The target is a hemerythrin-like domain-containing protein.

Target sequence: MAEVIWDNSLLIGVGLIDDQHKIWIDKFNKLASAVECRQGPYQISQTLSFLIDYTDLHFSTEEKHMAASSYHGLAAHKKKHDDLKDTLNELVRDYNEEGAYNALADHINNFLAKWLIDHIKQTDQKFGAFLREKKIEIKE

Starting nanobody, with each chain numbered sequentially: QLQLVESGGGLVQAGGSMRLSCAASGSISKYIMGWHRQAPGKQRELVAAILYAVTNYDDSVKGRFTISRDNTKNTVYLQMNSLKVEDTAVYYCAREGEGKGGGYYWGQGTQVTVSS

A model of the two together, with the target as the first chain:
Amino acid sequence: MAEVIWDNSLLIGVGLIDDQHKIWIDKFNKLASAVECRQGPYQISQTLSFLIDYTDLHFSTEEKHMAASSYHGLAAHKKKHDDLKDTLNELVRDYNEEGAYNALADHINNFLAKWLIDHIKQTDQKFGAFLREKKIEIKE
Amino acid sequence: QLQLVESGGGLVQAGGSMRLSCAASGSISKYIMGWHRQAPGKQRELVAAILYAVTNYDDSVKGRFTISRDNTKNTVYLQMNSLKVEDTAVYYCAREGEGKGGGYYWGQGTQVTVSS
């Protein structure tokens, strides 16, 4: 099981975003579990929808604050966000057309788990460092 | 049987660039594609992988290497910049296998040699 476990190495130092990262990981783990346990098509579709919806919310929150703070890395960061959203949509389409539990499980557990951890540690933490350097506080 | 053929390797001076290509005999569009490398006396290690638009890289090559693909040509690329002597290895193209626990399909490899 490729469960992503929260620990403090994932903190970016921005409370709102750190809380959202914990929820995002929870949604990711719920999908991974649903697929691994071979829950029915309806349950997997619902769990996948929850992950996609939360991913959109989380990315929009980050991008809004990056724009408001004039973060120089917004364009490159948004590209990574768009790439994941596009990929999740492709995985939904493949699952709906083929119903391939094993392929979906492999992509979630073996590929996207690493991407998620790396994105937080290597991309989101740069935004956190920028905010600390500029002494910008995000409250909402 | 899926065939993967790497090309583009050779000798390059440290600091230089090189682009590898991997032509597949079948569709690659919905599969994880990757580049692995094996240096003399070492085990084969993942360098870069791509699934649709999302990419993963080994820490040792981040910022220097870029994986990409062209699904209409069934081809995967590895652009290698700022090459170091420690990048010297045989580079293998791979596609994930089908089914749970499936292995990889591998190419025959292409040698990359970085001289100082």
């Amino acid at each position: 099981m490729a469960e992503v476990i929260w620990d403090n190495s994932l903190l970016i130092g921005v409370g709102l975003i750190d809380d959202q990262h914990k929820i995002w990981i929870d949604k990711f783990n719920k999908l991974a579990s649903a697929v691994e346990c071979r829950q029915g098509p309806y349950q997997i579709s619902q769990t996948l929808s929850f992950l996609i919806d939360y991913t959109d919310l989380h990315f929009s929150t980050e991008e809004k604050h990056m724009a408001a703070s004039s973060y120089h890395g917004l364009a490159a960061h948004k590209k990574k966000h768009d790439d994941l959203k596009d990929t999740l949509n492709e995985l939904v389409r493949d699952y709906n057309e083929e119903g391939a539990y094993n392929a979906l499980a492999d992509h979630i557990n073996n590929f996207l788990a690493k991407w998620l951890i790396d994105h937080i540690k290597q991309t989101d933490q740069k935004f956190g460092a920028f905010l600390r350097e500029k002494k910008i506080e995000i409250k909402e | 049987q899926l065939q993967l053929v790497e090309s583009g390797g050779g000798l390059v001076q440290a600091g230089g660039s090189m682009r590898l290509s991997c032509a597949a005999s079948g569709s690659i569009s919905k599969y994880i594609m990757g580049w692995h490398r094996q240096a003399p006396g070492k085990q084969r290690e993942l360098v870069a992988a791509i699934l649709y638009a999302v990419t993963n890289y080994d820490d040792s090559v981040k910022g220097r290497f870029t994986i990409s693909r062209d699904n209409t040509k069934n081809t995967v690329y590895l652009q290698m910049n700022s090459l170091k002597v420690e990048d010297t290895a045989v580079y293998y193209c791979a596609r994930e296998g089908e089914g749970k626990g499936g292995g990889y399909y591998w190419g025959q490899g292409t040698q990359v040699t970085v001289s100082s």

All structures here are computed, and every change in binding reflects how a structure prediction model rates that variant's interface, not a measurement.

## Step 1: Smaller side chains in CDR2 and CDR3

With Y52->L, A53->G and K100->S in the starting nanobody, our first template, predicted affinity decreases sharply. Leucine still lies against target T87 and E90, but it has no hydroxyl to keep tyrosine's hydrogen bond to target D94. Glycine loses A53's packing against target D83 and its backbone hydrogen bond to target T87. Binder position 100 hardly reaches the target either way, so the CDR2 losses are the likelier cause.

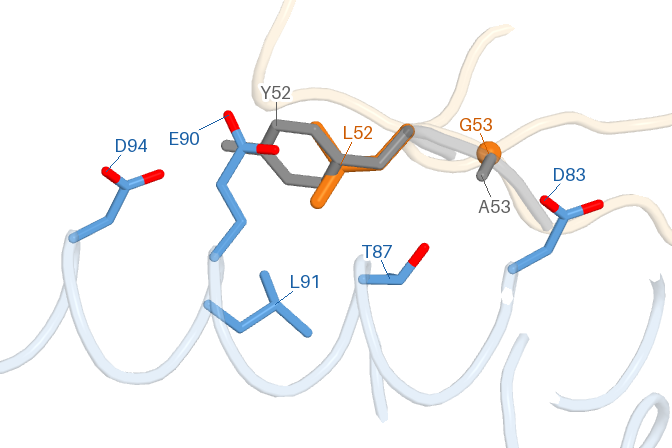
Y52->L and A53->G near target D83, T87, E90 and D94, with old side chains gray, new ones orange and target residues blue. Each close-up shows one of several predicted models, with close polar atoms joined by dashes; the text goes by what most predictions agree on, which may be fewer bonds.

## Step 2: Glycine, leucine and proline

Y52->G, N56->L and K100->P make the nanobody far less likely to bind, by the model. No reliable pose emerges, so only the old contacts offer clues. Glycine removes the ring that lay across target T87 and E90, and leucine cannot copy N56's hydrogen bond to the backbone of target F111.

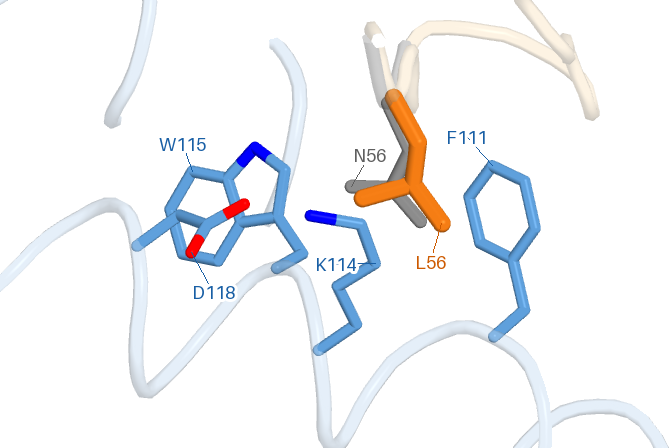
N56->L laid onto the template's pose, beside target F111, K114, W115 and D118.

## Step 3: Conservative swaps in CDR1 and CDR2

K30->R, I32->L and V54->I are predicted to boost binding, and this variant becomes the template. Arginine keeps the salt bridge to target E98 and adds packing against it. Binder L32 still meets target H107 and F111, while I54 covers the same target patch as valine: D83, L84, T87, F111 and W115. Nearby, binder L51 shifts from target H107 to L91 and I108. Closer packing may explain the gain, but no one mutation can take the credit.

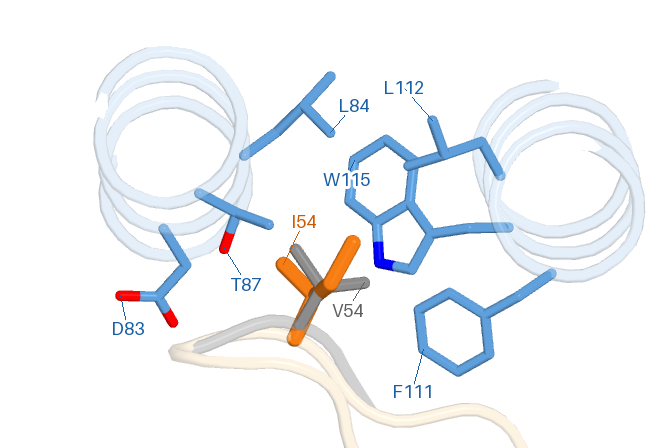
V54->I among target D83, L84, T87, F111 and W115.

## Step 4: One mutation in each loop

After R30->S, A49->I and G97->K, the modelled interface deteriorates badly, and the binder cannot be placed with confidence. Serine gives up the charge and reach that paired R30 with target E98. Binder A49 already rested on target F111, so isoleucine may crowd that ring. Binder G97 had no steady contact to lose.

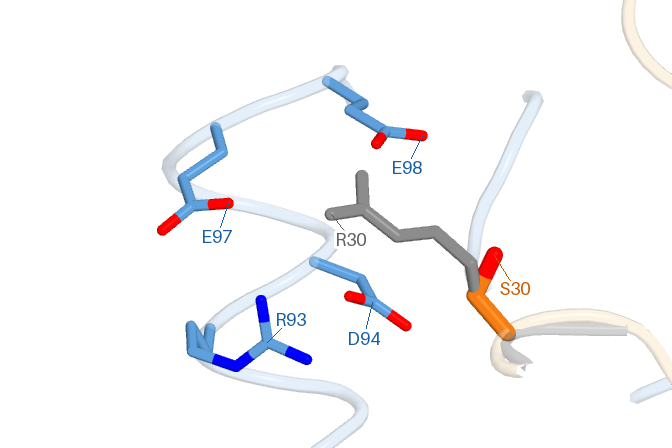
R30->S overlaid on the template's pose, near target R93, D94, E97 and E98.

## Step 5: Arginine at binder position 52

Y52->R, T55->V and E96->D leave predicted affinity about the same, so the template stays. Arginine retains the packing on target T87 and E90, and forms salt bridges to target E90 and D94 in place of tyrosine's hydrogen bond. That looks like an even trade on this acidic patch. Binder position 55 remains peripheral, and D96 settles against target H107.

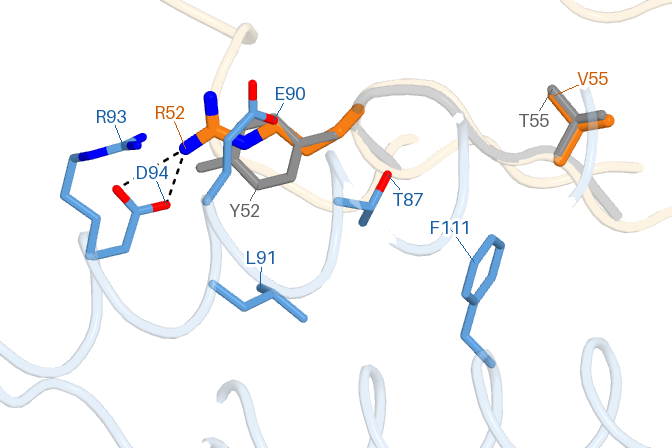
Y52->R and T55->V with target T87, E90, D94 and F111.

## Step 6: Two aromatics and an amide

The binder mutations Y52->F, E98->Q and K100->Y make little difference to predicted binding and are not kept. Phenylalanine loses the hydrogen bond to target D94 but picks up target L91. Y100 replaces a like-charge encounter with target R38 by a hydrogen bond, and binder R30 gains a salt bridge to target E90. Either the hydroxyl at 52 is dispensable or these gains offset its loss.

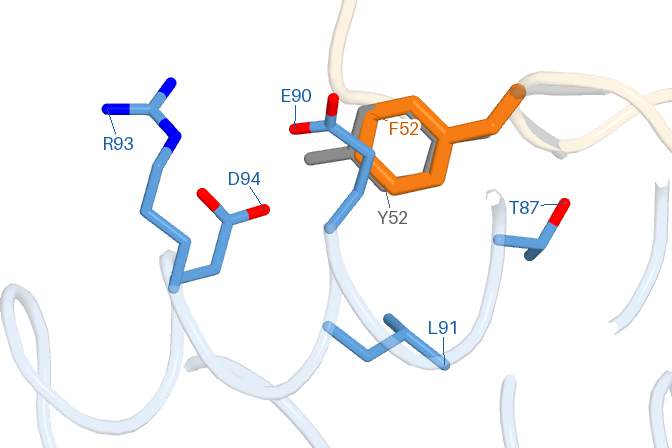
Y52->F beside target T87, E90, L91 and D94.

## Step 7: Trimming binder positions 54 and 100

With L32->I, I54->A and K100->G, the modelled interface improves, and all three pass into the template. Alanine gives up target D83 and W115 but keeps L84, T87 and F111. The backbones of binder A54 and L51 now both hydrogen-bond to target T87, and binder Y52 reaches target L91, suggesting that a smaller side chain lets CDR2 sit closer to the helix.

The other mutations may contribute too. I32 adds contact with target N110, and G100 removes the positive charge near target R38.

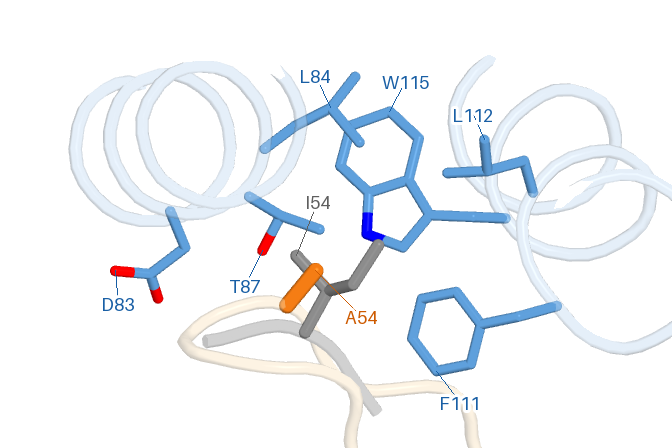
I54->A among target D83, L84, T87, F111 and W115.

## Step 8: Isoleucine, methionine and histidine

Y52->I, A54->M and G100->H are predicted to destabilize the complex severely. Methionine reaches further, adding target D83, L112 and W115, yet binder L51 loses its backbone bond to target T87 and its contact with target L91. Isoleucine at 52 loses target L91 and D94, while H100 only grazes the surface. Extra hydrophobic contact apparently cannot make up for a poorly seated loop.

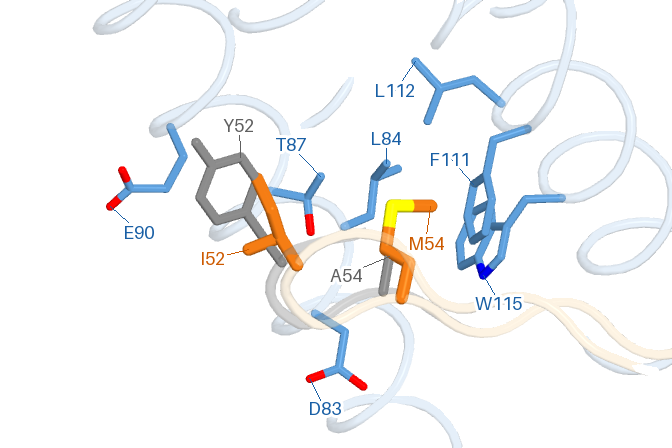
A54->M and Y52->I with target L84, T87, E90, F111, L112 and W115.

## Step 9: Three polar side chains

For Y52->H, E96->S and G100->Q, predicted affinity holds roughly steady, and the template is unchanged. Histidine loses target L91 but preserves the packing on target T87 and E90 and the hydrogen bond to D94. Binder E96 bonded to target H107 while sitting near the like charge of target D106; serine bonds to D106 instead. Relieving that repulsion brings no net gain in this combination.

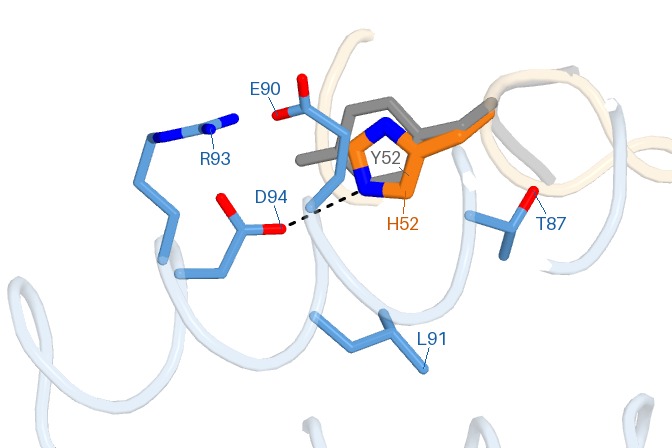
Y52->H beside target T87, E90, L91 and D94.

## Step 10: A more hydrophobic CDR2

A54->V, N56->L and G100->S are predicted to diminish binding greatly. Leucine touches the same target residues as N56 (F111, K114 and W115) but lacks the amide that bonded to the F111 backbone. Valine regains target D83 and W115, while binder L51 loses its hold on target T87 and binder I32 leaves target N110. The missing hydrogen bonds plausibly outweigh the added nonpolar surface.

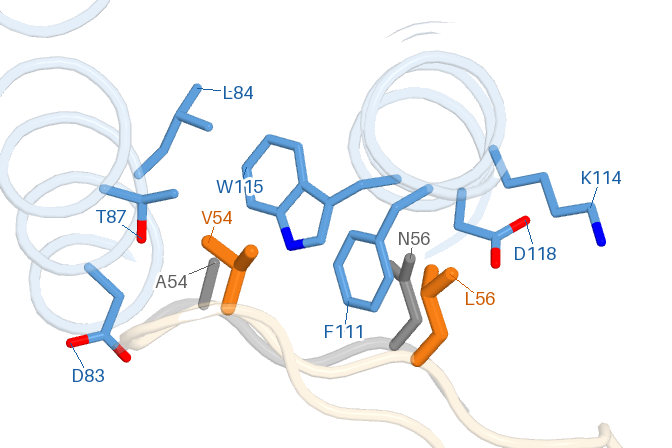
A54->V and N56->L with target L84, T87, F111, K114 and W115.

## Step 11: Histidine with two CDR3 mutations

Combining Y52->H, G99->S and G101->R leaves the nanobody about as likely to bind, by the model, and nothing is carried forward. Histidine again keeps the bond to target D94, supporting it as a stand-in for tyrosine. S99 touches target N102 and bonds to the backbone of target A103 without evident benefit, and R101 finds no lasting partner.

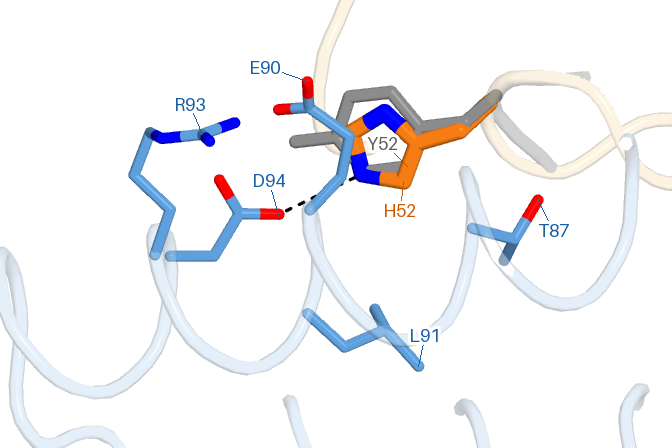
Y52->H near target T87, E90, L91, R93 and D94.

## Step 12: Proline in CDR2

Y52->P, A54->V and G100->K bring a steep decrease in predicted affinity. The model offers no trustworthy pose from which to read new contacts. Proline cannot supply tyrosine's bond to target D94, and its constrained backbone may distort the stretch of CDR2 that grips target T87.

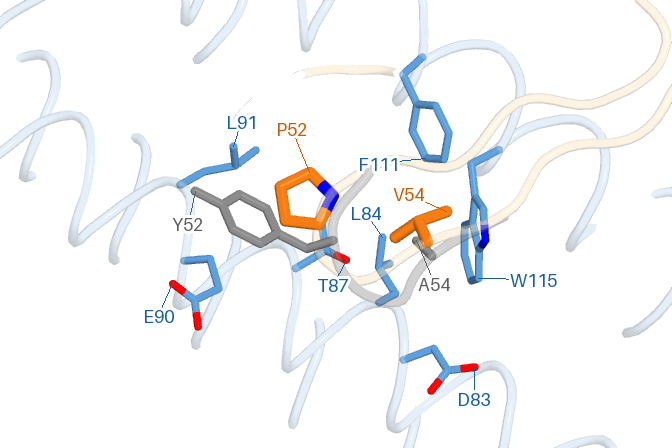
A54->V and Y52->P laid onto the template's pose, near target L84, T87, E90, L91 and F111.

## Step 13: Longer side chains along CDR2

With I50->M, A53->Q and N56->Y, the modelled interface deteriorates markedly. M50 stays marginal, and Q53 keeps its backbone bond to target T87 while adding target D86. Tyrosine at 56 reaches target D118 but loses the packing on target W115 and the bond to the target F111 backbone. Binder K62 also loses its hydrogen bond to target Q122. New contacts appear elsewhere, so the picture is mixed, but position 56 is a reasonable suspect.

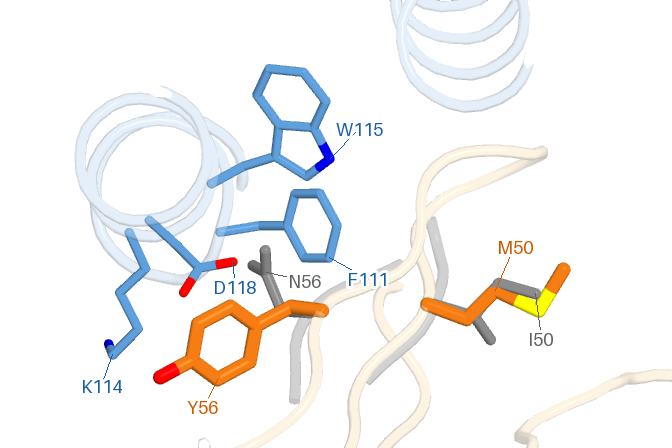
N56->Y and I50->M with target F111, K114, W115 and D118.

## Step 14: Removing two charges and a methyl

R30->S, A53->G and E96->L are predicted to diminish binding. S30 makes a backbone hydrogen bond to target H107 but forfeits the salt bridge to target E98 and the packing on target D94. G53 keeps its bond to target T87 and loses target D83. L96 exchanges the hydrogen bond to target H107 for contact with target D106 and N110. Any of these losses could contribute.

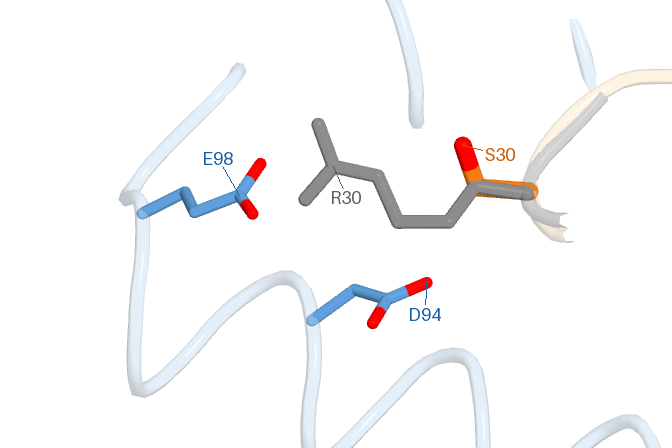
R30->S beside target D94 and E98.

## Step 15: Three aromatic substitutions

I32->W, Y52->F and N56->Y make binding much less likely, by the model. The nanobody moves to a different site, where W32 lies against target L16, Q20, I23, Y54 and L57. Binder Y56 touches target I23, and F52 has no stable partner. The larger rings at 32 and 56 probably do not fit around target F111.

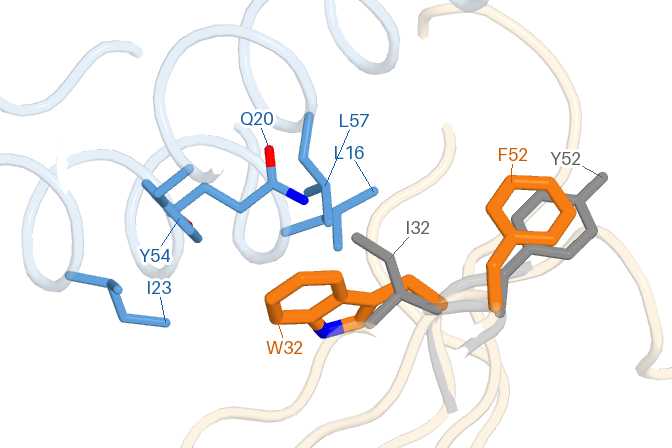
I32->W and Y52->F with the old binder laid onto the new pose, near target L16, Q20, I23, Y54 and L57.

## Step 16: Redistributing rings among the loops

Predicted affinity decreases drastically with I32->H, Y52->V and G99->F, and no dependable pose remains. Judging from the template, histidine puts a polar ring where I32 nestled against target H107, N110 and F111. Valine is short and nonpolar, so it cannot replace Y52's bond to target D94.

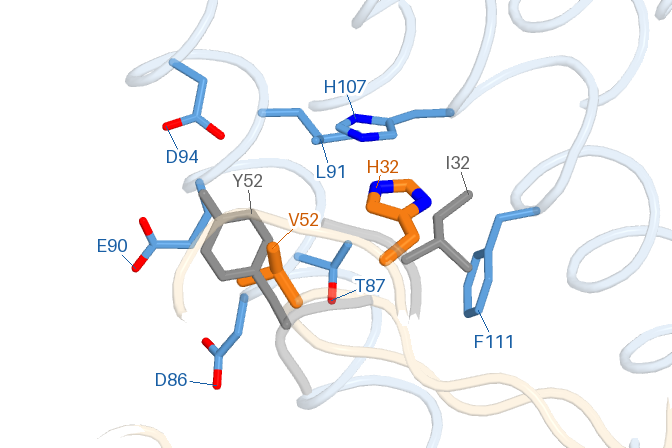
Y52->V and I32->H overlaid on the template's pose, with target T87, E90, D94, H107 and F111.

## Step 17: Small additions in CDR2 and CDR3

A54->V, G99->A and G100->S are predicted to destabilize the complex. S100 gains a hydrogen bond to target D106, which A99 only brushes. Valine again adds target D83 and W115, while binder L51 loses target L91 and its backbone bond to target T87. Binder D59 also loses its bond to target Q122.

The same L51 bond disappears in steps 8 and 10, which suggests that bulk at 54 displaces the loop. Step 3 improves with isoleucine there, but its template has no such bond to lose.

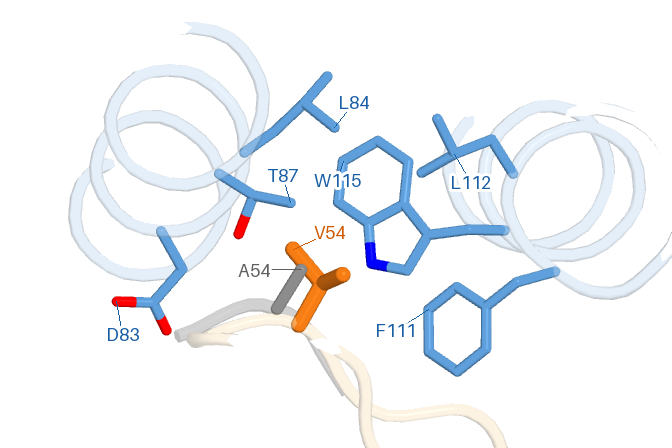
A54->V among target D83, L84, T87, F111 and W115.

## What the predictions favor

The best design is the step 7 variant, with far higher predicted affinity than the start and a confidently modelled interface. Its net mutations are K30->R, V54->A and K100->G.

Final sequence: QLQLVESGGGLVQAGGSMRLSCAASGSISRYIMGWHRQAPGKQRELVAAILYAATNYDDSVKGRFTISRDNTKNTVYLQMNSLKVEDTAVYYCAREGEGGGGGYYWGQGTQVTVSS

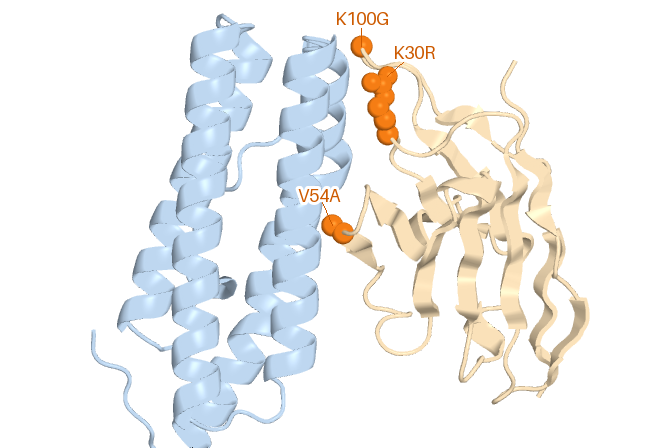
The whole final complex, with the target pale blue, the binder pale orange and side chains that differ from the start as orange spheres.

The predictions favor a binder that lays CDR2 closely against the target's helices, with the backbones of binder L51, A53 and A54 hydrogen-bonded to target T87. Compact nonpolar side chains at binder positions 32, 49, 51 and 54 surround target F111, and binder N56 bonds to that residue's backbone. At the edges, binder R30 pairs with target E98, and framework residues D59 and K62 meet target Q122.

Binder position 52 suits a ring or a long polar side chain that can lie across target T87 and E90. Tyrosine, histidine, phenylalanine and arginine all appear in variants that match their template. CDR3 seems less demanding: glycine serves at 100, and added contacts from this loop bring no clear predicted gain.

Although the mutations are never tested alone, the predictions argue against aliphatic residues, glycine or proline at binder position 52, leucine or tyrosine at 56, and rings at 32. They also disfavor serine at 30, glycine at 53, and enlarging A54 at the expense of the loop's backbone hydrogen bonds.